The target was a DUF6602 domain-containing protein from Gammaproteobacteria.

Target sequence: MSSSIIGKLLSAQIQAFVNDFSDNAQNVFFDESTNQLIHPGEFGMHRESCIRTFLGTFLPDIYGVSQGFVIGQNGSISHQCDVIIYHKEYTPYFHTPEGQRFFPIESVIAVGEVKSKVDGAVLNDALKKLSNIKIMREQISNAAIATCRPNTEKQFNPQEDIRDQIVTFLLCDEVKCTHNLLAAKVNKSWNDSLPRHRVNLVVSIKSGTYLYKDTDSRPWMYPVEPNGTVLPVQLRTAISPNSHIALFVRYLTMAIEDTTVLYPELTLHLSDQLNCTAVDLKQS

Starting minibinder sequence: SEEEREKLRRLDELMAEYNAAHQAVQDILKGKVSGKPLTFAQRKAAYAAFQKQRSAILQKQLEVAS

Computed backbone of the complex, before any changes:
């Protein structure tokens, strides 16, 4: 099987990412004498930086990759997200000394959580946080579509159109539970969540990529089909080196390109700050 | 084409160079070169040196592909 120039570049970038995220992070931050991580906060920041840098190499410049908080129109604020992918042209800039940290839900495209080792408890926490972002997306009022696929006039409906929903993913180094337990956690309801709120992609550097199986037994990044059919979780493990990560990149980028982007409705975000009394004036 | 086959061969050579550099930094980080465990500061410095080397190799890969 011959490789293309682009295929070889992708493979090289994936291998460098894997090495930095997994082996290099472990060997820099792990103290063998105490059998513990040194500076666990710095370790986590390193791994998050690795994935944000890696994603930045694949995404067109119209997309930004950051960390921070997602803001709802009703004043709600998400958990601190490890990865936020947003549309640069439609996202208003609110700067702190650390850069842009607050993102209106309307122009956010994807949110990711980054972990080292995941067990059932870590999975519960991460997956619950990711489902809450999708619920936040469904609370948008006065939606004004900036881009969508197909590029036609339509109404925003994240409950029924999977492309109107935000994309979510979990990236980790290692899965410390059975594959069946992980699938059970993905399928779990979190308070008011429904199958459409399930994570799109889970990638483990060492184990494989978990996504869905469509009705034709092909891999898919959405938990439901357009007709409402709920799809089962499937694990893909590498045959070629890191091929499960290449699969993750392929399906994540497809999902990002297909996701509806809205203009942020600043009137709703700033309703208290914009509260004024109207005074009609005589025109002539 | 012959130009495309030469680019593919050169990309393979650069990947081998990257792999050798990565193996070398792994040996350093694990204390195999010094014969004893490194401090955290020493490991960070070795990793930073490797990152410069990796960036140079990556730049060469981009130049070959262009």

All structures and effects on binding described here were computed by structure prediction, not measured in the laboratory.

The first variant carried R43T/Y47K in the binder's second helix. R43 had hydrogen-bonded to the target backbone at N27 and V28, while Y47 had hydrogen-bonded to target D20 and rested against N24, V28 and H46. Predicted binding was far weaker than for the starting design, and no reliable complex emerged. Threonine is probably too short to reach that backbone, although either replacement could have been responsible.

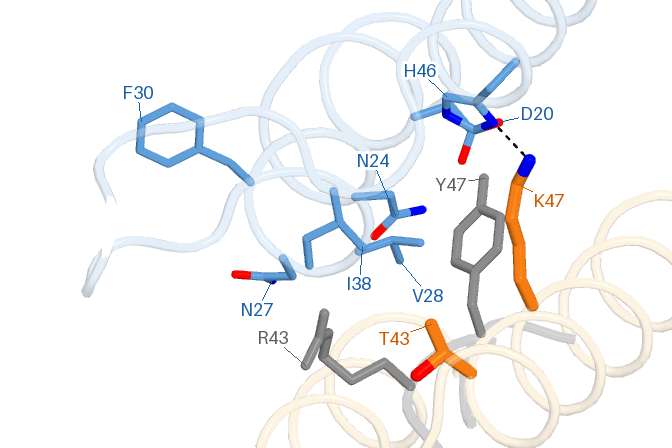
R43T/Y47K near target D20, N27, V28 and H46, with old side chains in gray, new ones in orange and target residues in blue. Throughout, dashed lines are the polar contacts of just the one model drawn; some don't hold up in repeat predictions, and the text doesn't count them.

K7A/L11Y/L29I/A65V altered binder residues that had touched target I5 (K7), I5 and K8 (L11), N27 and V28 (L29), and L9 (A65). The set was predicted to weaken binding greatly. Because the binder could not be placed with confidence, there were no new contacts from which to infer a cause.

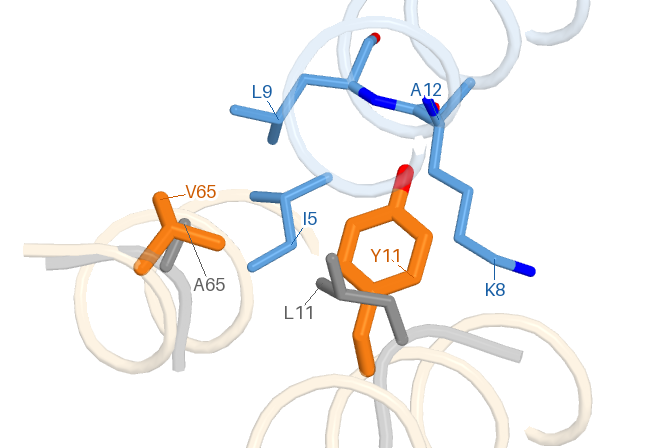
L11Y and A65V beside target I5, K8, L9 and A12.

In F40E/A65F, binder F40 had lain against target V28, F29, I38 and H39, and A65 against L9. Predicted binding fell far below that of the starting design. F65 added a contact with target I5, while E40 hydrogen-bonded to H39 but lost the nonpolar contacts and brought a negative charge near target E42. Position 40 was the likelier cause, though it was not tested alone.

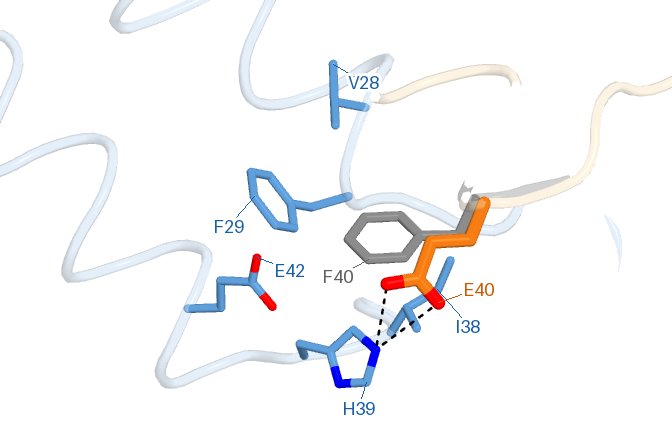
F40E with target V28, F29, I38, H39 and E42.

Next came H22F/Q61M. Binder H22 had touched target N19 and hydrogen-bonded to N24, whereas Q61 had only grazed L9 and A12. The pair was predicted to strengthen binding and became the running best. F22 lay across target N19, D23 and N24, and M61 settled onto L9 and A12. Added nonpolar packing may have outweighed the lost hydrogen bond, with the share of each replacement unknown.

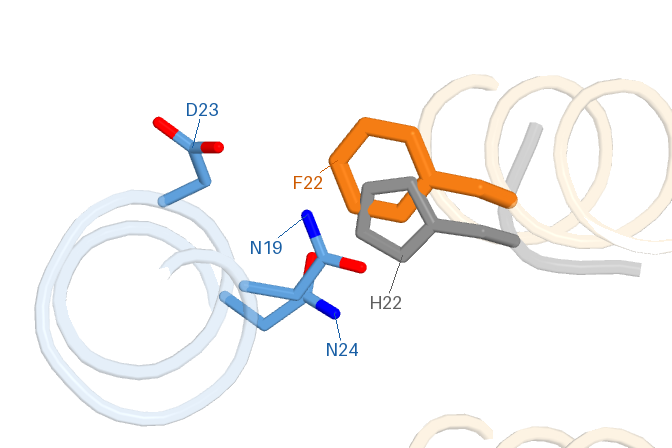
H22F beside target N19, D23 and N24.

R54E reversed the charge of a binder residue that had formed a salt bridge with target D20, touched A16 and hydrogen-bonded to its backbone. Predicted binding was stronger, and the replacement was carried forward. E54 still touched target A16 but now sat near the like-charged D20. Binder Y18 regained its packing on target A16, and Y47 on H46. These shifts may have helped, but the contacts did not readily explain the gain.

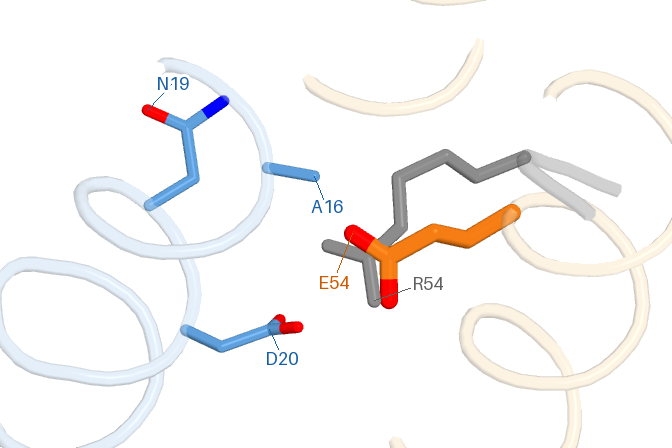
R54E with target A16, N19 and D20.

Y18N shortened a side chain in the binder's first helix that had rested on target A16 and hydrogen-bonded to N19. This alone was predicted to weaken binding sharply. N18 scarcely reached target N19, and nearby binder M15 lost contact with target A12 and Q15. The tyrosine therefore appeared to fill this site and support the packing beside it.

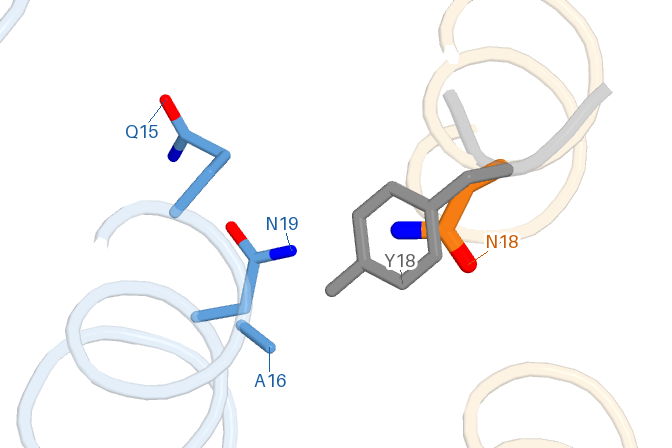
Y18N near target Q15, A16 and N19.

L8W/E54M replaced binder L8, which had touched target S4, I5 and K8, and E54, which had touched A16. Relative to the running best, predicted binding was much weaker. W8 extended onto target M1 and S3, and M54 lay against D20, but binder L58 and A65 came away from target A12 and L9, respectively. The bulky indole may have displaced the binder, or the loss of E54 may have mattered more.

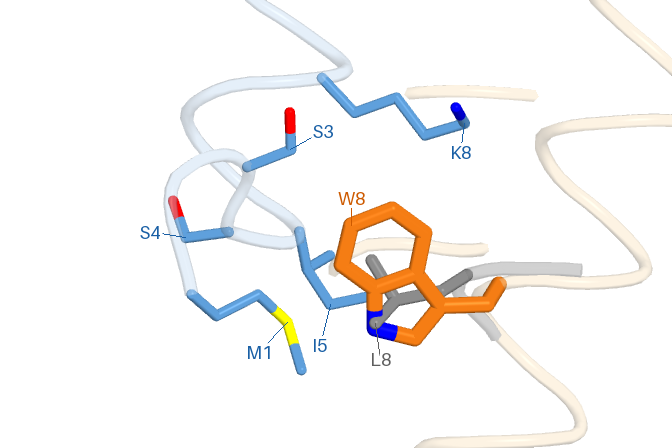
L8W with target M1, S3, S4, I5 and K8.

The next variant was F22Y/Y47D/E54Q/A65M. Binder F22 had contacted target N19 and D23; Y47 had hydrogen-bonded to D20 and touched N24, V28 and H46; E54 had rested on A16, and A65 on L9. The combination was predicted to weaken binding. Y22 kept only target N19, D47 touched V28 and hydrogen-bonded to N24, Q54 hydrogen-bonded to D20, and M65 spread over I5, I6 and L9. The new polar bonds perhaps failed to repay lost packing, including that of binder L8, L11 and L58.

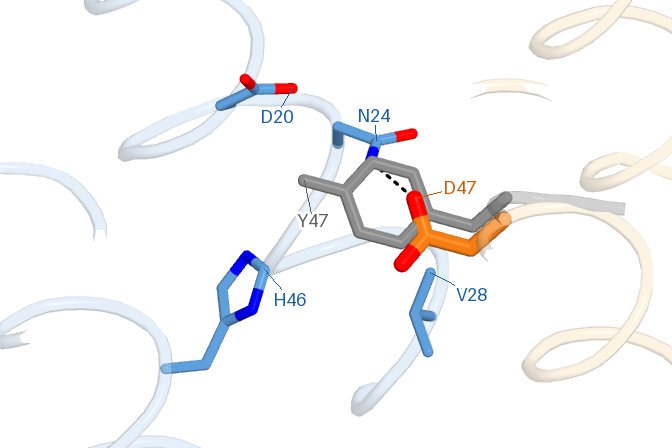
Y47D among target D20, N24, V28 and H46.

In M15L/Y18L/K30N/K36G, binder M15 had touched target A12 and Q15, and Y18 had engaged A16 and N19. K30 had only brushed target N27, and K36, in the binder's loop, had made no lasting contact. A large drop in binding was predicted. L15 retained only target A12, which L18 hardly reached, while N30 and G36 stayed peripheral. As with Y18N, losing the tyrosine was a plausible cause.

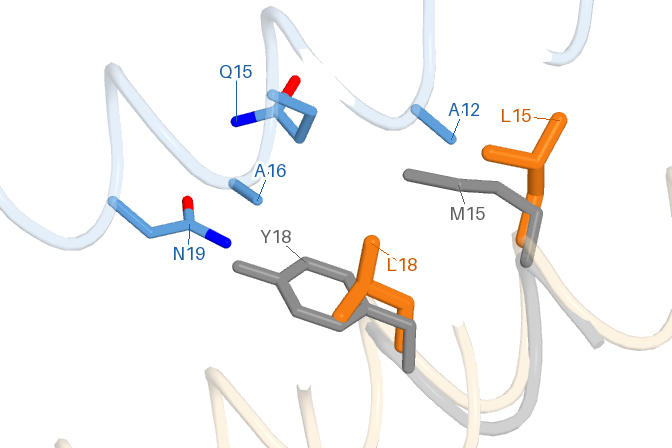
M15L and Y18L beside target A12, Q15, A16 and N19.

F40Y added a hydroxyl to the binder ring that lay against target V28, F29, I38 and H39. Predicted binding was essentially unchanged, and the running best kept F40. The tyrosine preserved most of the packing and hydrogen-bonded to target E42 but no longer touched I38, apparently an even exchange.

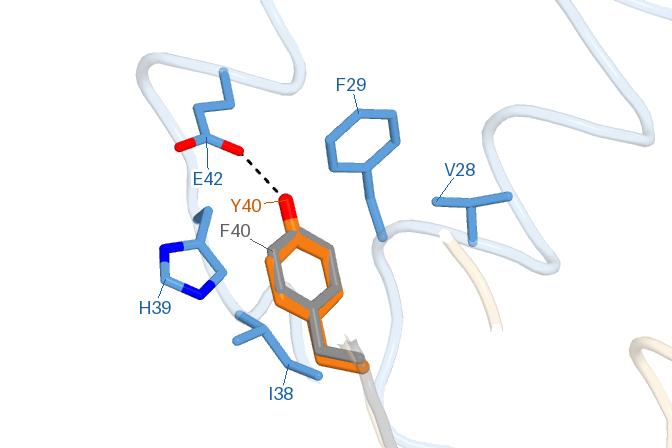
F40Y with target V28, F29, I38, H39 and E42.

L8E placed an acid where the binder's leucine had contacted target S4, I5 and K8. It made little difference to predicted binding and was not retained. E8 lost target I5 but stayed against K8 and hydrogen-bonded to S4, suggesting that a polar bond could stand in for some packing here.

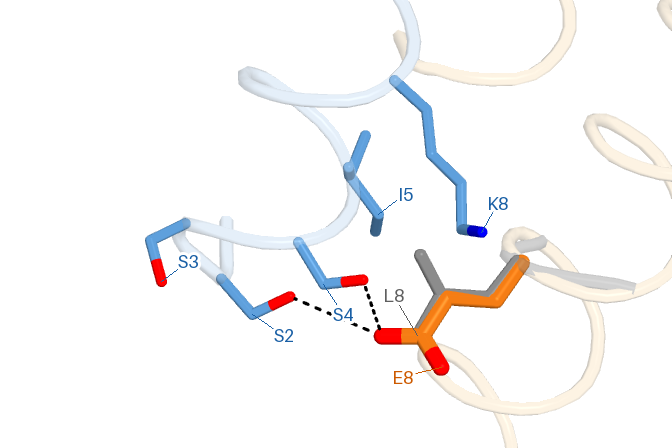
L8E near target S4, I5 and K8.

N19K/F40R changed binder N19, which had no persistent target contact, and again the ring over target V28, F29, I38 and H39. Predicted binding was far weaker. K19 remained unengaged, and R40 formed a salt bridge with target E42 but packed only on H39. Binder R43 also traded its backbone bonds at target N27 and V28 for one at F30. Taken with F40E and F40Y, this suggested that an aromatic ring suited position 40 better than either charge.

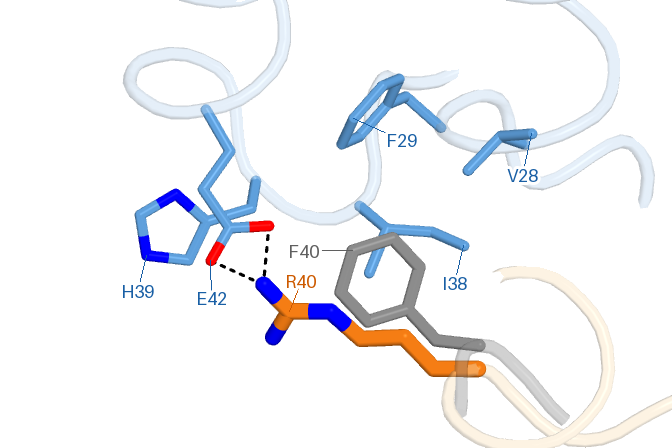
F40R with target V28, F29, I38, H39 and E42.

K7Y replaced a binder lysine that had leaned on target I5. The replacement was predicted to weaken binding. Y7 touched the same residue and nothing else changed at the interface, so the contacts offered no explanation.

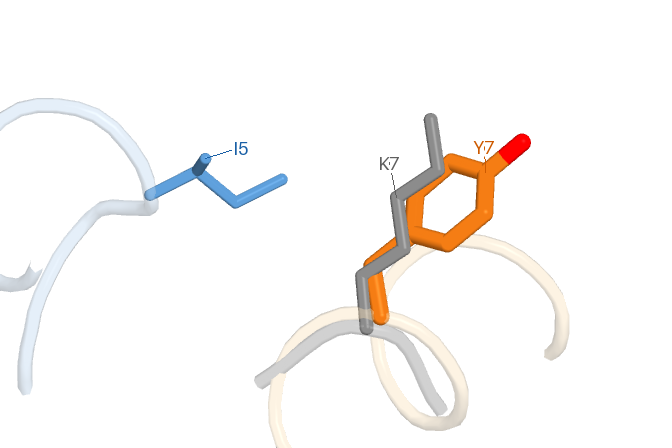
K7Y beside target I5.

F40Y/K44R/Y47V/L62R lay wholly in the binder's second helix. F40 had covered target V28, F29, I38 and H39, and K44 had paired with E42. Y47 had engaged target D20, N24, V28 and H46, and L62 had touched L9. Predicted binding was stronger, making this variant the running best. Y40 hydrogen-bonded to target E42, while R44 kept the salt bridge and added packing on V28 and F29. V47 retained target N24 and V28, and R62 kept L9 while hydrogen-bonding to Q13. Since F40Y alone had been neutral, the gain probably required at least one of the other replacements.

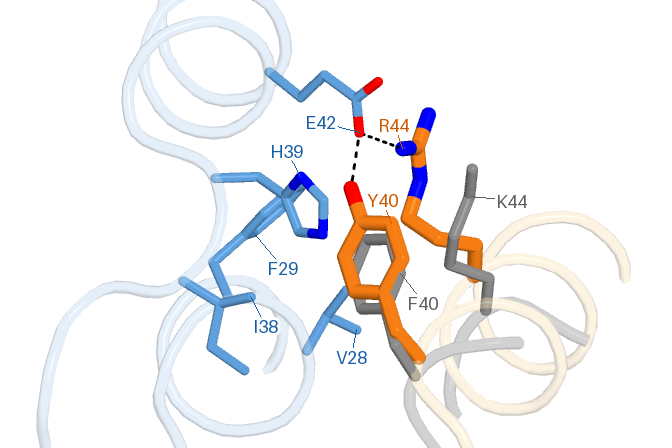
F40Y and K44R near target V28, F29, H39 and E42.

In L29I/R43A, binder L29 had touched target N27, and R43 had hydrogen-bonded to the backbone of N27 and V28. The pair was predicted to weaken binding severely. I29 kept its contact, whereas A43 merely touched target V28, and binder L58 and R62 both lost target Q13. Alanine has no side-chain donor, which made the missing backbone bonds the likeliest reason.

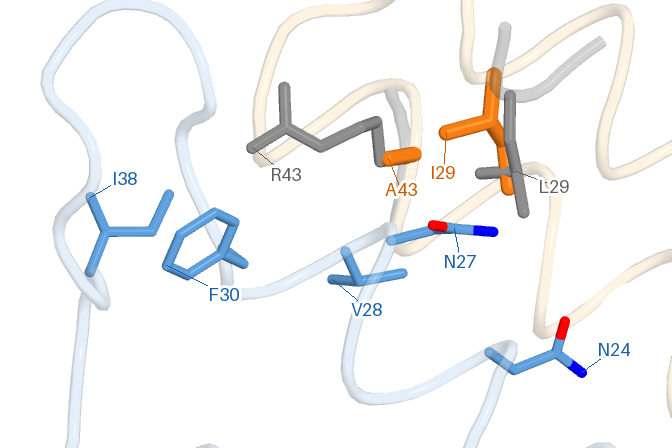
R43A and L29I near target N24, N27 and V28.

L29A/R43E revisited the same binder positions, with L29 on target N27 and R43 bonded to the adjoining backbone. Predicted binding was again far weaker than for the running best, and no dependable binding mode was found. Glutamate cannot ordinarily donate hydrogen bonds to backbone carbonyls, which fitted a need for arginine, although R43 was never replaced alone.

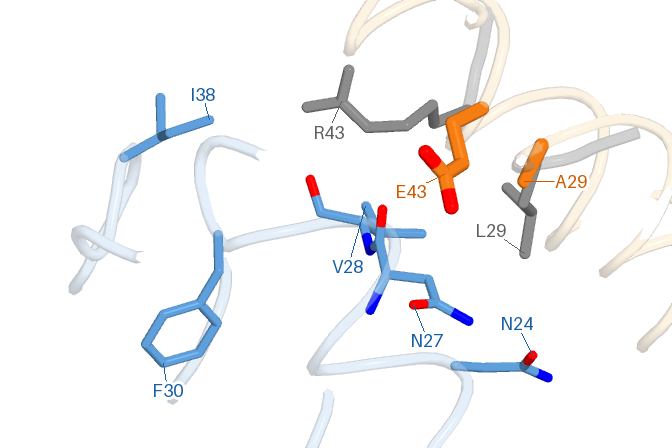
R43E and L29A near target N24, N27 and V28, with the variant superimposed on the earlier design's pose.

In E4K/K7M/F50N/E54K, binder E4 had touched target S2 and I5, K7 had touched I5, F50 had skimmed D20 and N24, and E54 had rested on A16. Together, the replacements were predicted to weaken binding greatly. M7 kept target I5, but K4 only brushed S3, N50 made no stable contact, and binder R62 left target L9. K54 restored a salt bridge with target D20, which, as with R54, did not ensure stronger predicted binding. Lost packing may have contributed, but no replacement could be singled out.

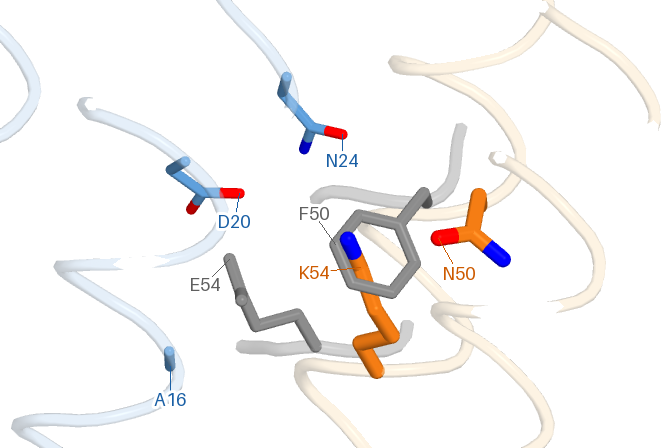
E54K and F50N with target A16, D20 and N24.

The best design overall carried H22F/F40Y/K44R/Y47V/R54E/Q61M/L62R. Its modelled interface was confident, and its predicted binding was far stronger than that of the starting design.

Final sequence: SEEEREKLRRLDELMAEYNAAFQAVQDILKGKVSGKPLTYAQRRAAVAAFQKQESAILQKMREVAS

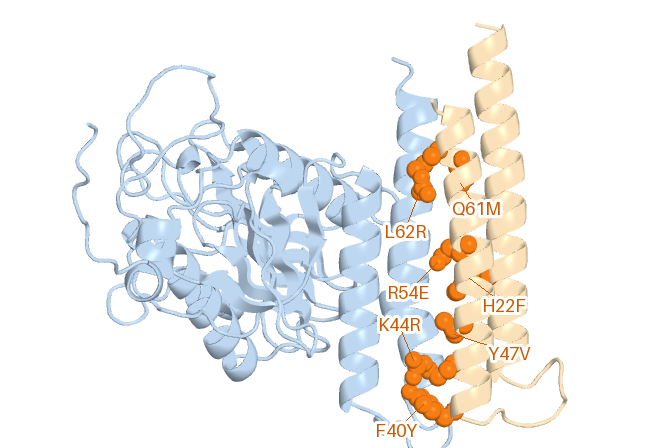
The whole final complex, with the target in pale blue, the binder in pale orange and side chains that differ from the start as orange spheres.

The predictions favored a binder with a tyrosine at position 18, reaching target A16 and N19, an aromatic ring at 40 over target V28 and F29, and an arginine at 43 bonded to the target backbone at N27 and V28. Of these, only the need for Y18 was shown by a single replacement. Glutamate was preferred to arginine at binder position 54 despite the nearby target D20. Binder F22 on target N19 and D23, M61 on A12, R44 at E42, V47 on N24 and V28, and R62 at L9 and Q13 were favored as parts of combinations. Binder position 8 accepted leucine or glutamate.

The predictions argued against shortening binder Y18, placing tyrosine at 7, and, on evidence from combined replacements, putting a charge at 40 or removing R43. Variants with tryptophan at 8 or larger residues at 65 also had weaker predicted binding, though other replacements accompanied them. Overall, this target favored preserved packing and backbone hydrogen bonds over salt bridges gained at their expense.